# A minibinder interface on an Aha1-like domain

This site poses a problem of mixed chemistry: a hydrophobic pocket lies beside a helix with exposed nonpolar side chains, and lysines and arginines surround both. The target is an Activator of Hsp90 ATPase homologue 1/2-like C-terminal domain-containing protein from Bacteroidota.

Target sequence: MKRSINLDWFYPYPVEIIWDCLTDAEKLKEWSSLHKTVEFRAEVGFEWMEQQKPRKGWDGKMYFKVLEVAPCEKLVYSFKGGPAPGIITLDTVVTYRLESTNGGTQLYLEHTGFEGLKGVMTSFIMHRGWIKFFAKRLMIYLKQQTHEHSKL

Starting 65-residue minibinder: QHVILSDDDDDDEEEEEEEEEEDAKQLERMQRLFGFSEEAIEEIIKEFKSDEYFFSAVFYILSVN

Co-folded model of the target and the binder:
Amino acid sequence: MKRSINLDWFYPYPVEIIWDCLTDAEKLKEWSSLHKTVEFRAEVGFEWMEQQKPRKGWDGKMYFKVLEVAPCEKLVYSFKGGPAPGIITLDTVVTYRLESTNGGTQLYLEHTGFEGLKGVMTSFIMHRGWIKFFAKRLMIYLKQQTHEHSKL
Amino acid sequence: QHVILSDDDDDDEEEEEEEEEEDAKQLERMQRLFGFSEEAIEEIIKEFKSDEYFFSAVFYILSVN
Repeated sequence: MKRSINLDWFYPYPVEIIWDCLTDAEKLKEWSSLHKTVEFRAEVGFEWMEQQKPRKGWDGKMYFKVLEVAPCEKLVYSFKGGPAPGIITLDTVVTYRLESTNGGTQLYLEHTGFEGLKGVMTSFIMHRGWIKFFAKRLMIYLKQQTHEHSKL
Repeated sequence: QHVILSDDDDDDEEEEEEEEEEDAKQLERMQRLFGFSEEAIEEIIKEFKSDEYFFSAVFYILSVN
């Protein structure tokens, strides 16, 4: 049994602005929980790790690797983690795809690799996290940046 | 799933609270179907409602037998 997360939502901003927010290391550090310490580069093969406090069943490490890059169109990366080094219980792939539309950008997010009955629960939790901590957080960041520039 | 991002702060807060409450109910139903103990259910819900991240709940679920 396999499950995937498939979400899409709209930002009223040009695709180049959205792409920059998804790939510029300094911007990512301001809004993205997956890029808190990394000098991110959107280059195939780029790897990074983010560390959170260890919890039951998790050593707190998240491992990522860029798999595909098509500027202003597509970013693919792996997302792995587990209870200890060398033991992987989450083994997944994330895809962002951008589509320029009238008045803005449609973002499509696919997250695959959730398996079995545990995959039903973990994909449910993860999809809610994408909405709360990714989609909505980026919207807040975008509004903040626009507001600061419009003050003149 | 098509997600709509609201521009109104008041609507965002009410919508977010309703979504969180519904999500917790669905998660609790799924946990009961898997036969988790009440203590495990409480821990998973606590981690799910955490302000920091949902990841601890994900990895806990992957760790149970």

All structures and binding changes here come from computation, not from experiment. Each trial mutates the baseline, the best binder so far, and its mutations carry forward only where stated.

## The pocket and the strand edge

Trial 1 makes Y53→A + F55→P + S56→A, and predicted binding is about unchanged from the baseline. Binder F55 reaches target L34, W58, M62, F79 and M126, whereas proline keeps only W58 and M62. Binder A53 loses the hydrogen bond to target K36, and A56 adds contact with target W58. New contacts from binder I61 may offset the losses.

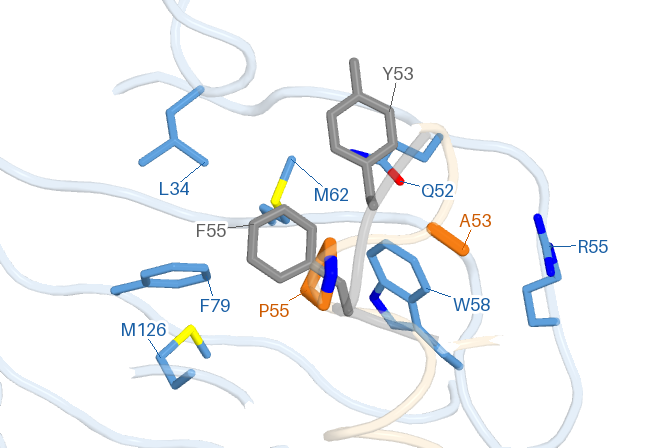
F55→P and Y53→A near target Q52, W58 and M62, with old side chains gray, new ones orange and target residues blue. Here and below, any dashes link polar atoms that lie close in one sampled model; some don't hold up in repeat predictions, and the text doesn't count them.

In trial 2, the binder carrying V3→N + L5→W + S63→D underperforms the baseline in predicted binding. Binder Q1 and position 3 lose their backbone pairing with the target strand at N6 and D8. Tryptophan keeps target A135 and M139 but misses W9 and Y11, while binder D63 meets target G57. The lost strand pairing is a plausible cause.

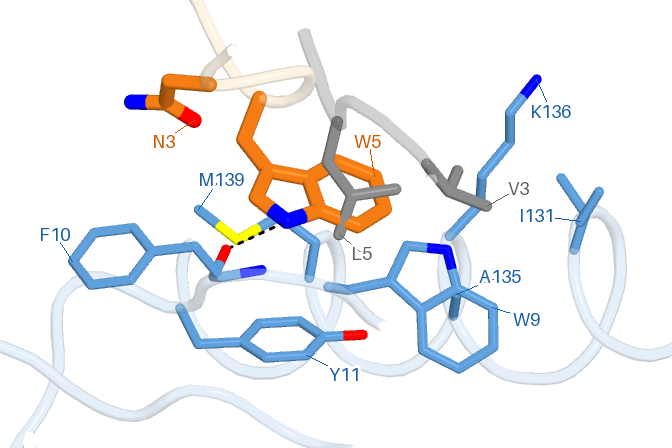
L5→W and V3→N among target W9, Y11, I131, A135 and M139.

## The basic rim and the pocket mouth

Looking at trial 3, E19→A + E20→K + L27→G, the predicted verdict is unfavorable. Salt bridges to target R128 and K132 vanish, as does the leucine's packing against target F124 and I125. Lysine suits this basic surface poorly and glycine tends to destabilize helices, so several effects may contribute.

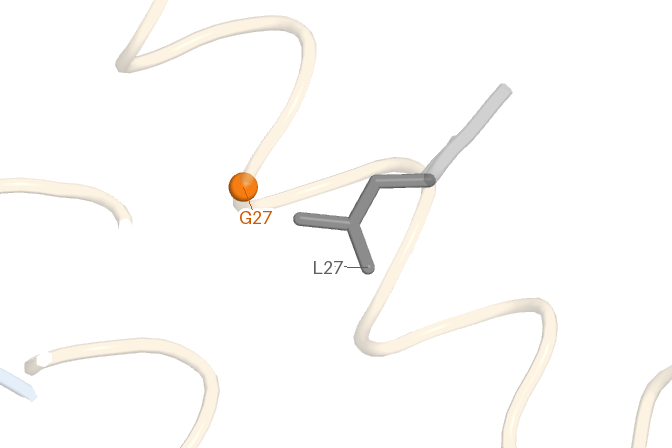
L27→G, with the old binder laid onto the new pose.

Should trial 4's E47→A + Y60→A be adopted, the target is expected to be held about equally tightly. The glutamate's salt bridge to target R55 and the tyrosine's contact with target K56 disappear. Either they matter little, or new contacts from binder I44 and F48 compensate.

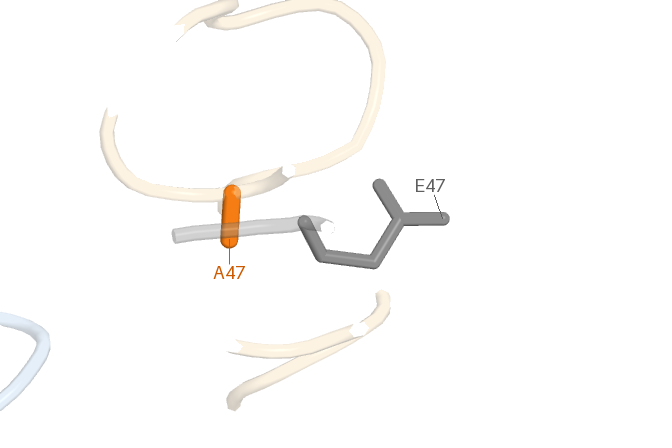
E47→A, with the old binder superposed on the new pose.

Trial 5 brings E19→Q + F55→L + F59→V, and the predicted consequence for complex formation is a loss. It neutralizes a partner of target R128 and shrinks two rings that lie against target W58. Poorer pocket filling is possible, but the modelled pose is too uncertain to assign new contacts.

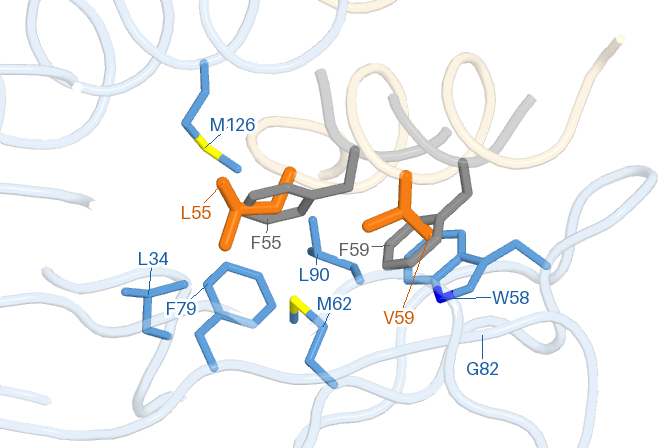
F55→L and F59→V with target W58, M62, F79 and L90.

Trial 6 makes F34→A + E47→M + F55→P, and predicted binding improves greatly. Binder A34 keeps target L117 but releases M121, M47 gives up the salt bridge to target R55, and P55 touches target W58, M62 and M126. Elsewhere, binder E16 pairs with target K136 and binder Y53 meets target I125.

The mutated residues lose contacts, so direct packing does not explain the gain. Proline may stiffen the loop before binder helix 3, though it brings no gain with its trial 1 partners. All three mutations enter the baseline.

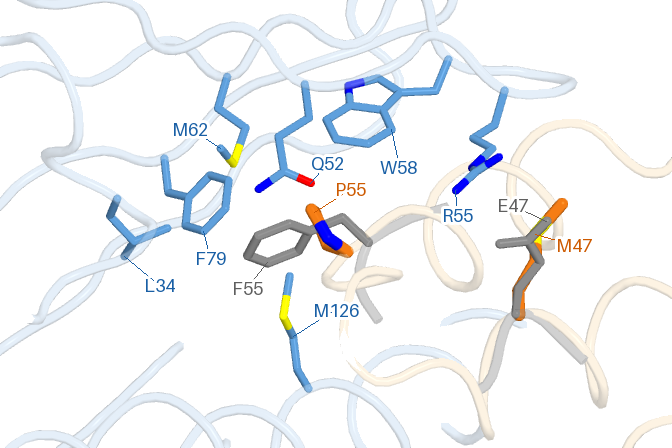
F55→P and E47→M near target R55, W58, M62 and M126.

## Along the target helix

In trial 7, the binder carrying Y60→A + I61→F falls far below the baseline in predicted binding. Binder A60 loses target K56, while F61 keeps target K118, M121 and T122 and adds I125. Because Y60→A is tolerated in trial 4, albeit in another background, suspicion falls on the bulky ring, which may disturb neighboring packing.

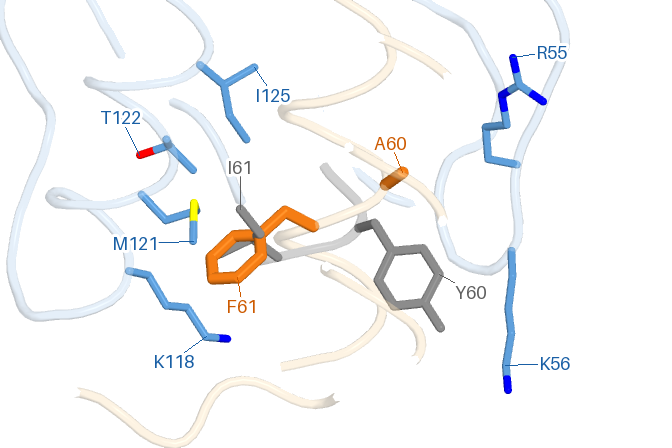
I61→F and Y60→A beside target K56, K118, M121 and I125.

For trial 8, D23→I + L62→F, the computed verdict is strongly unfavorable. Binder I23 still touches target R128 but cannot form the salt bridge, and it loses target F124. Binder F62 keeps the leucine's partners. The missing charge pair is the more visible explanation, although the ring may also fit poorly.

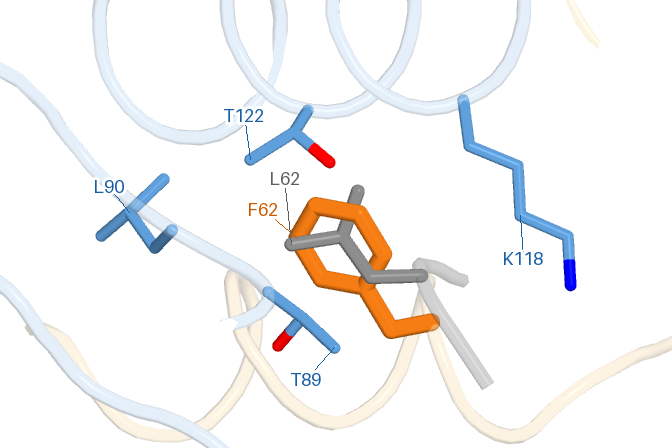
L62→F among target T89, L90, K118 and T122.

With trial 9's E43→F + A57→K, the target is expected to be held far more weakly. Binder position 43 has little target contact in either form. Binder K57 meets target I125 as alanine does, but binder L27 and Y53 both lose that residue. A long, charged side chain may crowd this nonpolar junction.

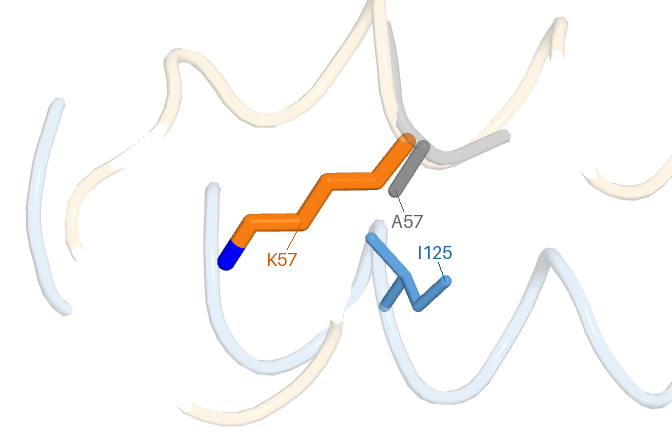
A57→K beside target I125.

Trial 10 brings A34→I + S56→K, and the predicted consequence is a large loss. Isoleucine restores contact with target M121. Lysine keeps the serine's neighbors, target R55 and W58, but places a positive charge close to the arginine. Repulsion is a likely contributor, though the mutations are not separated.

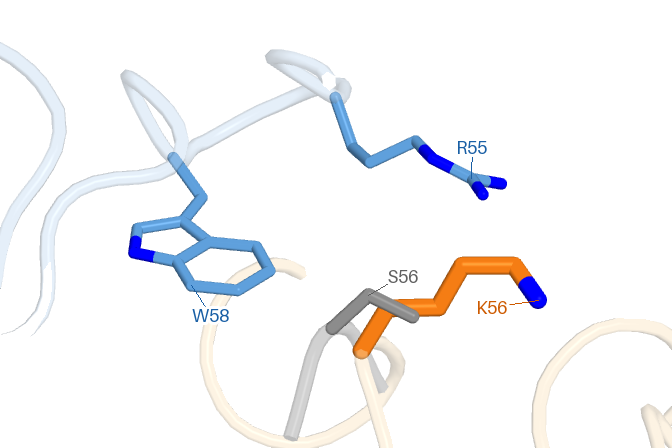
S56→K beside target R55 and W58.

Trial 11 makes L27→F + D51→N, and predicted binding weakens sharply. Binder F27 retains target M121, F124 and I125, while N51 reduces a salt bridge with target K132 to a hydrogen bond. Binder P55 also loses target M126. Weaker electrostatics, extra bulk or both could be responsible.

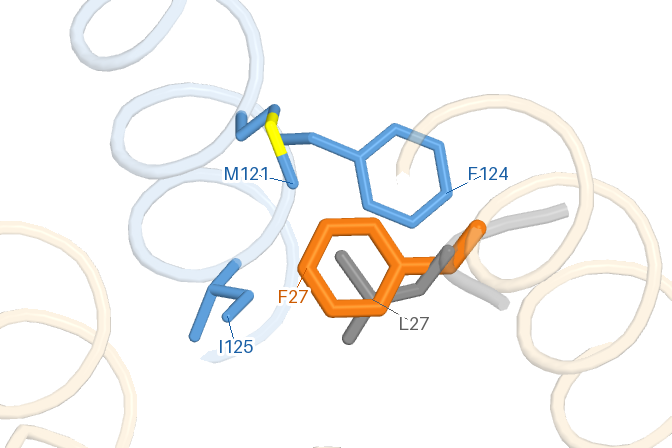
L27→F against target M121, F124 and I125.

In trial 12, the binder carrying E16→S + A57→K is predicted to bind far less well than the baseline. Serine replaces the salt bridge to target K136 with a backbone hydrogen bond to target R128. Binder L27 loses target F124 and I125, as in trial 9, which strengthens the case against the shared lysine without isolating it.

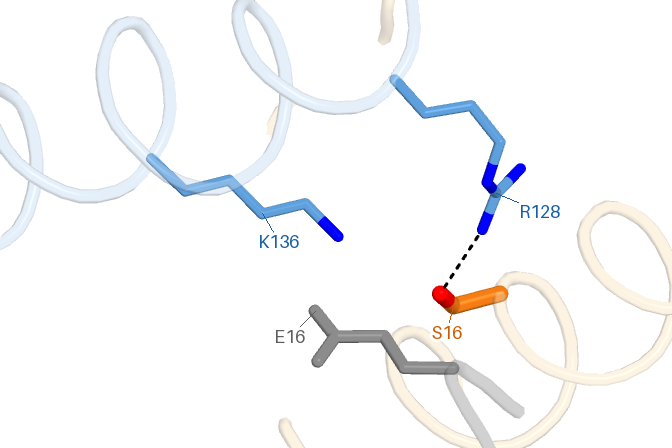
E16→S with target R128 and K136.

## The binder loops and their neighboring helices

Looking at trial 13, D7→V + K49→L, the predicted verdict is favorable. Valine trades a salt bridge with target K143 for nonpolar contact with target I140, which may be worth more than an exposed ion pair. Binder position 49 makes no lasting target contact either way, but could act through the fold. Binder D51, F54 and P55 gain target F133, W130 and F79, respectively. Both mutations join the baseline.

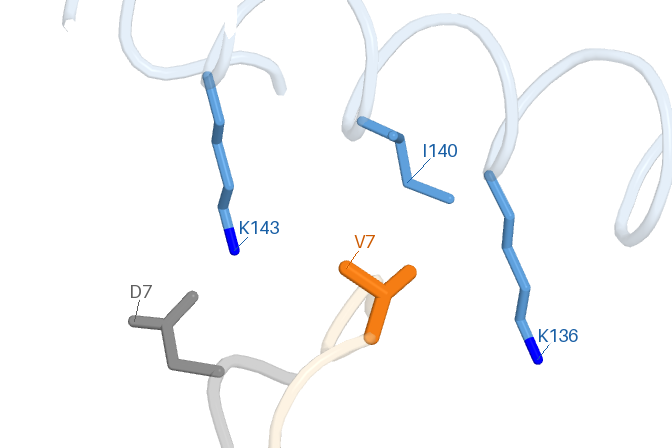
D7→V near target K136, I140 and K143, with the old binder laid onto the new pose.

Should trial 14's D8→S + F54→H be adopted, the target is expected to be held more weakly. Binder D8 only grazes target K143, so serine gives up little contact. Binder F54 lies against target M126, G129, W130 and F133, whereas histidine shifts to target Q52 and W58. The more polar ring probably suits the hydrophobic patch less well.

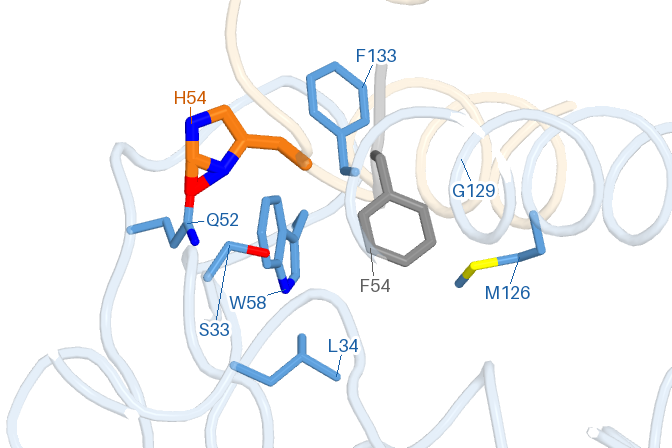
F54→H among target Q52, W58, M126 and F133.

Trial 15 brings M30→K + F36→L + L62→F, and the modelled consequence is a large loss of binding. Binder K30 exchanges target M121 for V120, while binder L36 keeps target M121. Binder F62 loses target L90 and K118, including the backbone hydrogen bond. Charge on a nonpolar face and an oversized ring are both plausible causes.

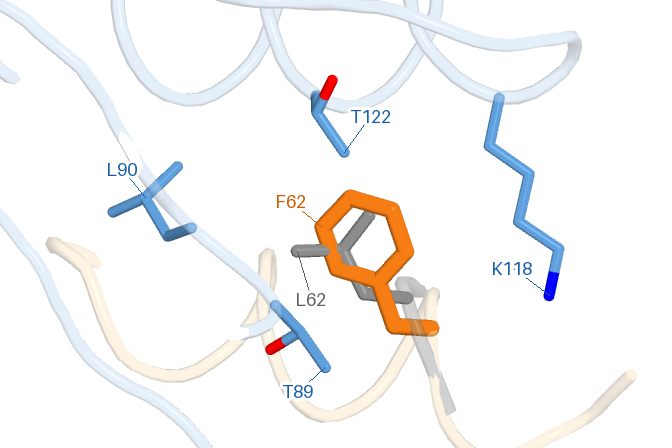
L62→F with target T89, L90, K118 and T122.

Trial 16 makes Q26→I + D51→P, and predicted binding weakens. Isoleucine preserves contact with target F124. Proline loses the salt bridge to target K132 and most contact with target F133, and binder E52 parts from target R55. Together with trial 11, this suggests that aspartate is useful at position 51.

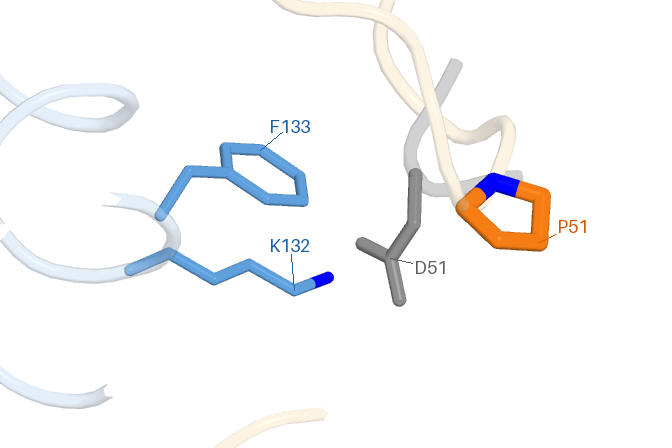
D51→P beside target K132 and F133.

## The whole interface

The best design comes from trial 13 and carries D7→V + F34→A + E47→M + K49→L + F55→P. Its predicted binding is far better than the start's, and its interface is modelled with confidence.

Final sequence: QHVILSVDDDDDEEEEEEEEEEDAKQLERMQRLAGFSEEAIEEIIKMFLSDEYFPSAVFYILSVN

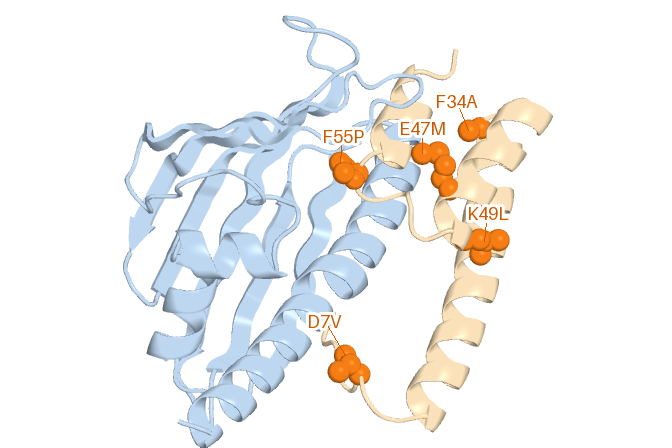
The final complex, with the target pale blue, the binder pale orange and side chains that differ from the start as orange spheres.

The predictions favor a nonpolar core of well-fitted side chains. Binder F54 and F59 supply aromatic rings around the pocket, with compact P55 and aliphatic V58, I61 and L62 alongside. Binder L27, M30 and a small A57 cover the target's M121, F124 and I125 face. At the strand edge, binder Q1 and V3 pair through their backbones, while L5 and V7 add hydrophobic contact.

Around that core, the predictions favor acidic binder residues at 16, 20, 23 and 51, facing target R128, K132 and K136. They disfavor lysine at binder positions 30, 56 and 57, phenylalanine at 27, 61 and 62, a polar ring at 54, and disruption of the strand pairing. Since every trial combines mutations, each of these preferences remains an inference.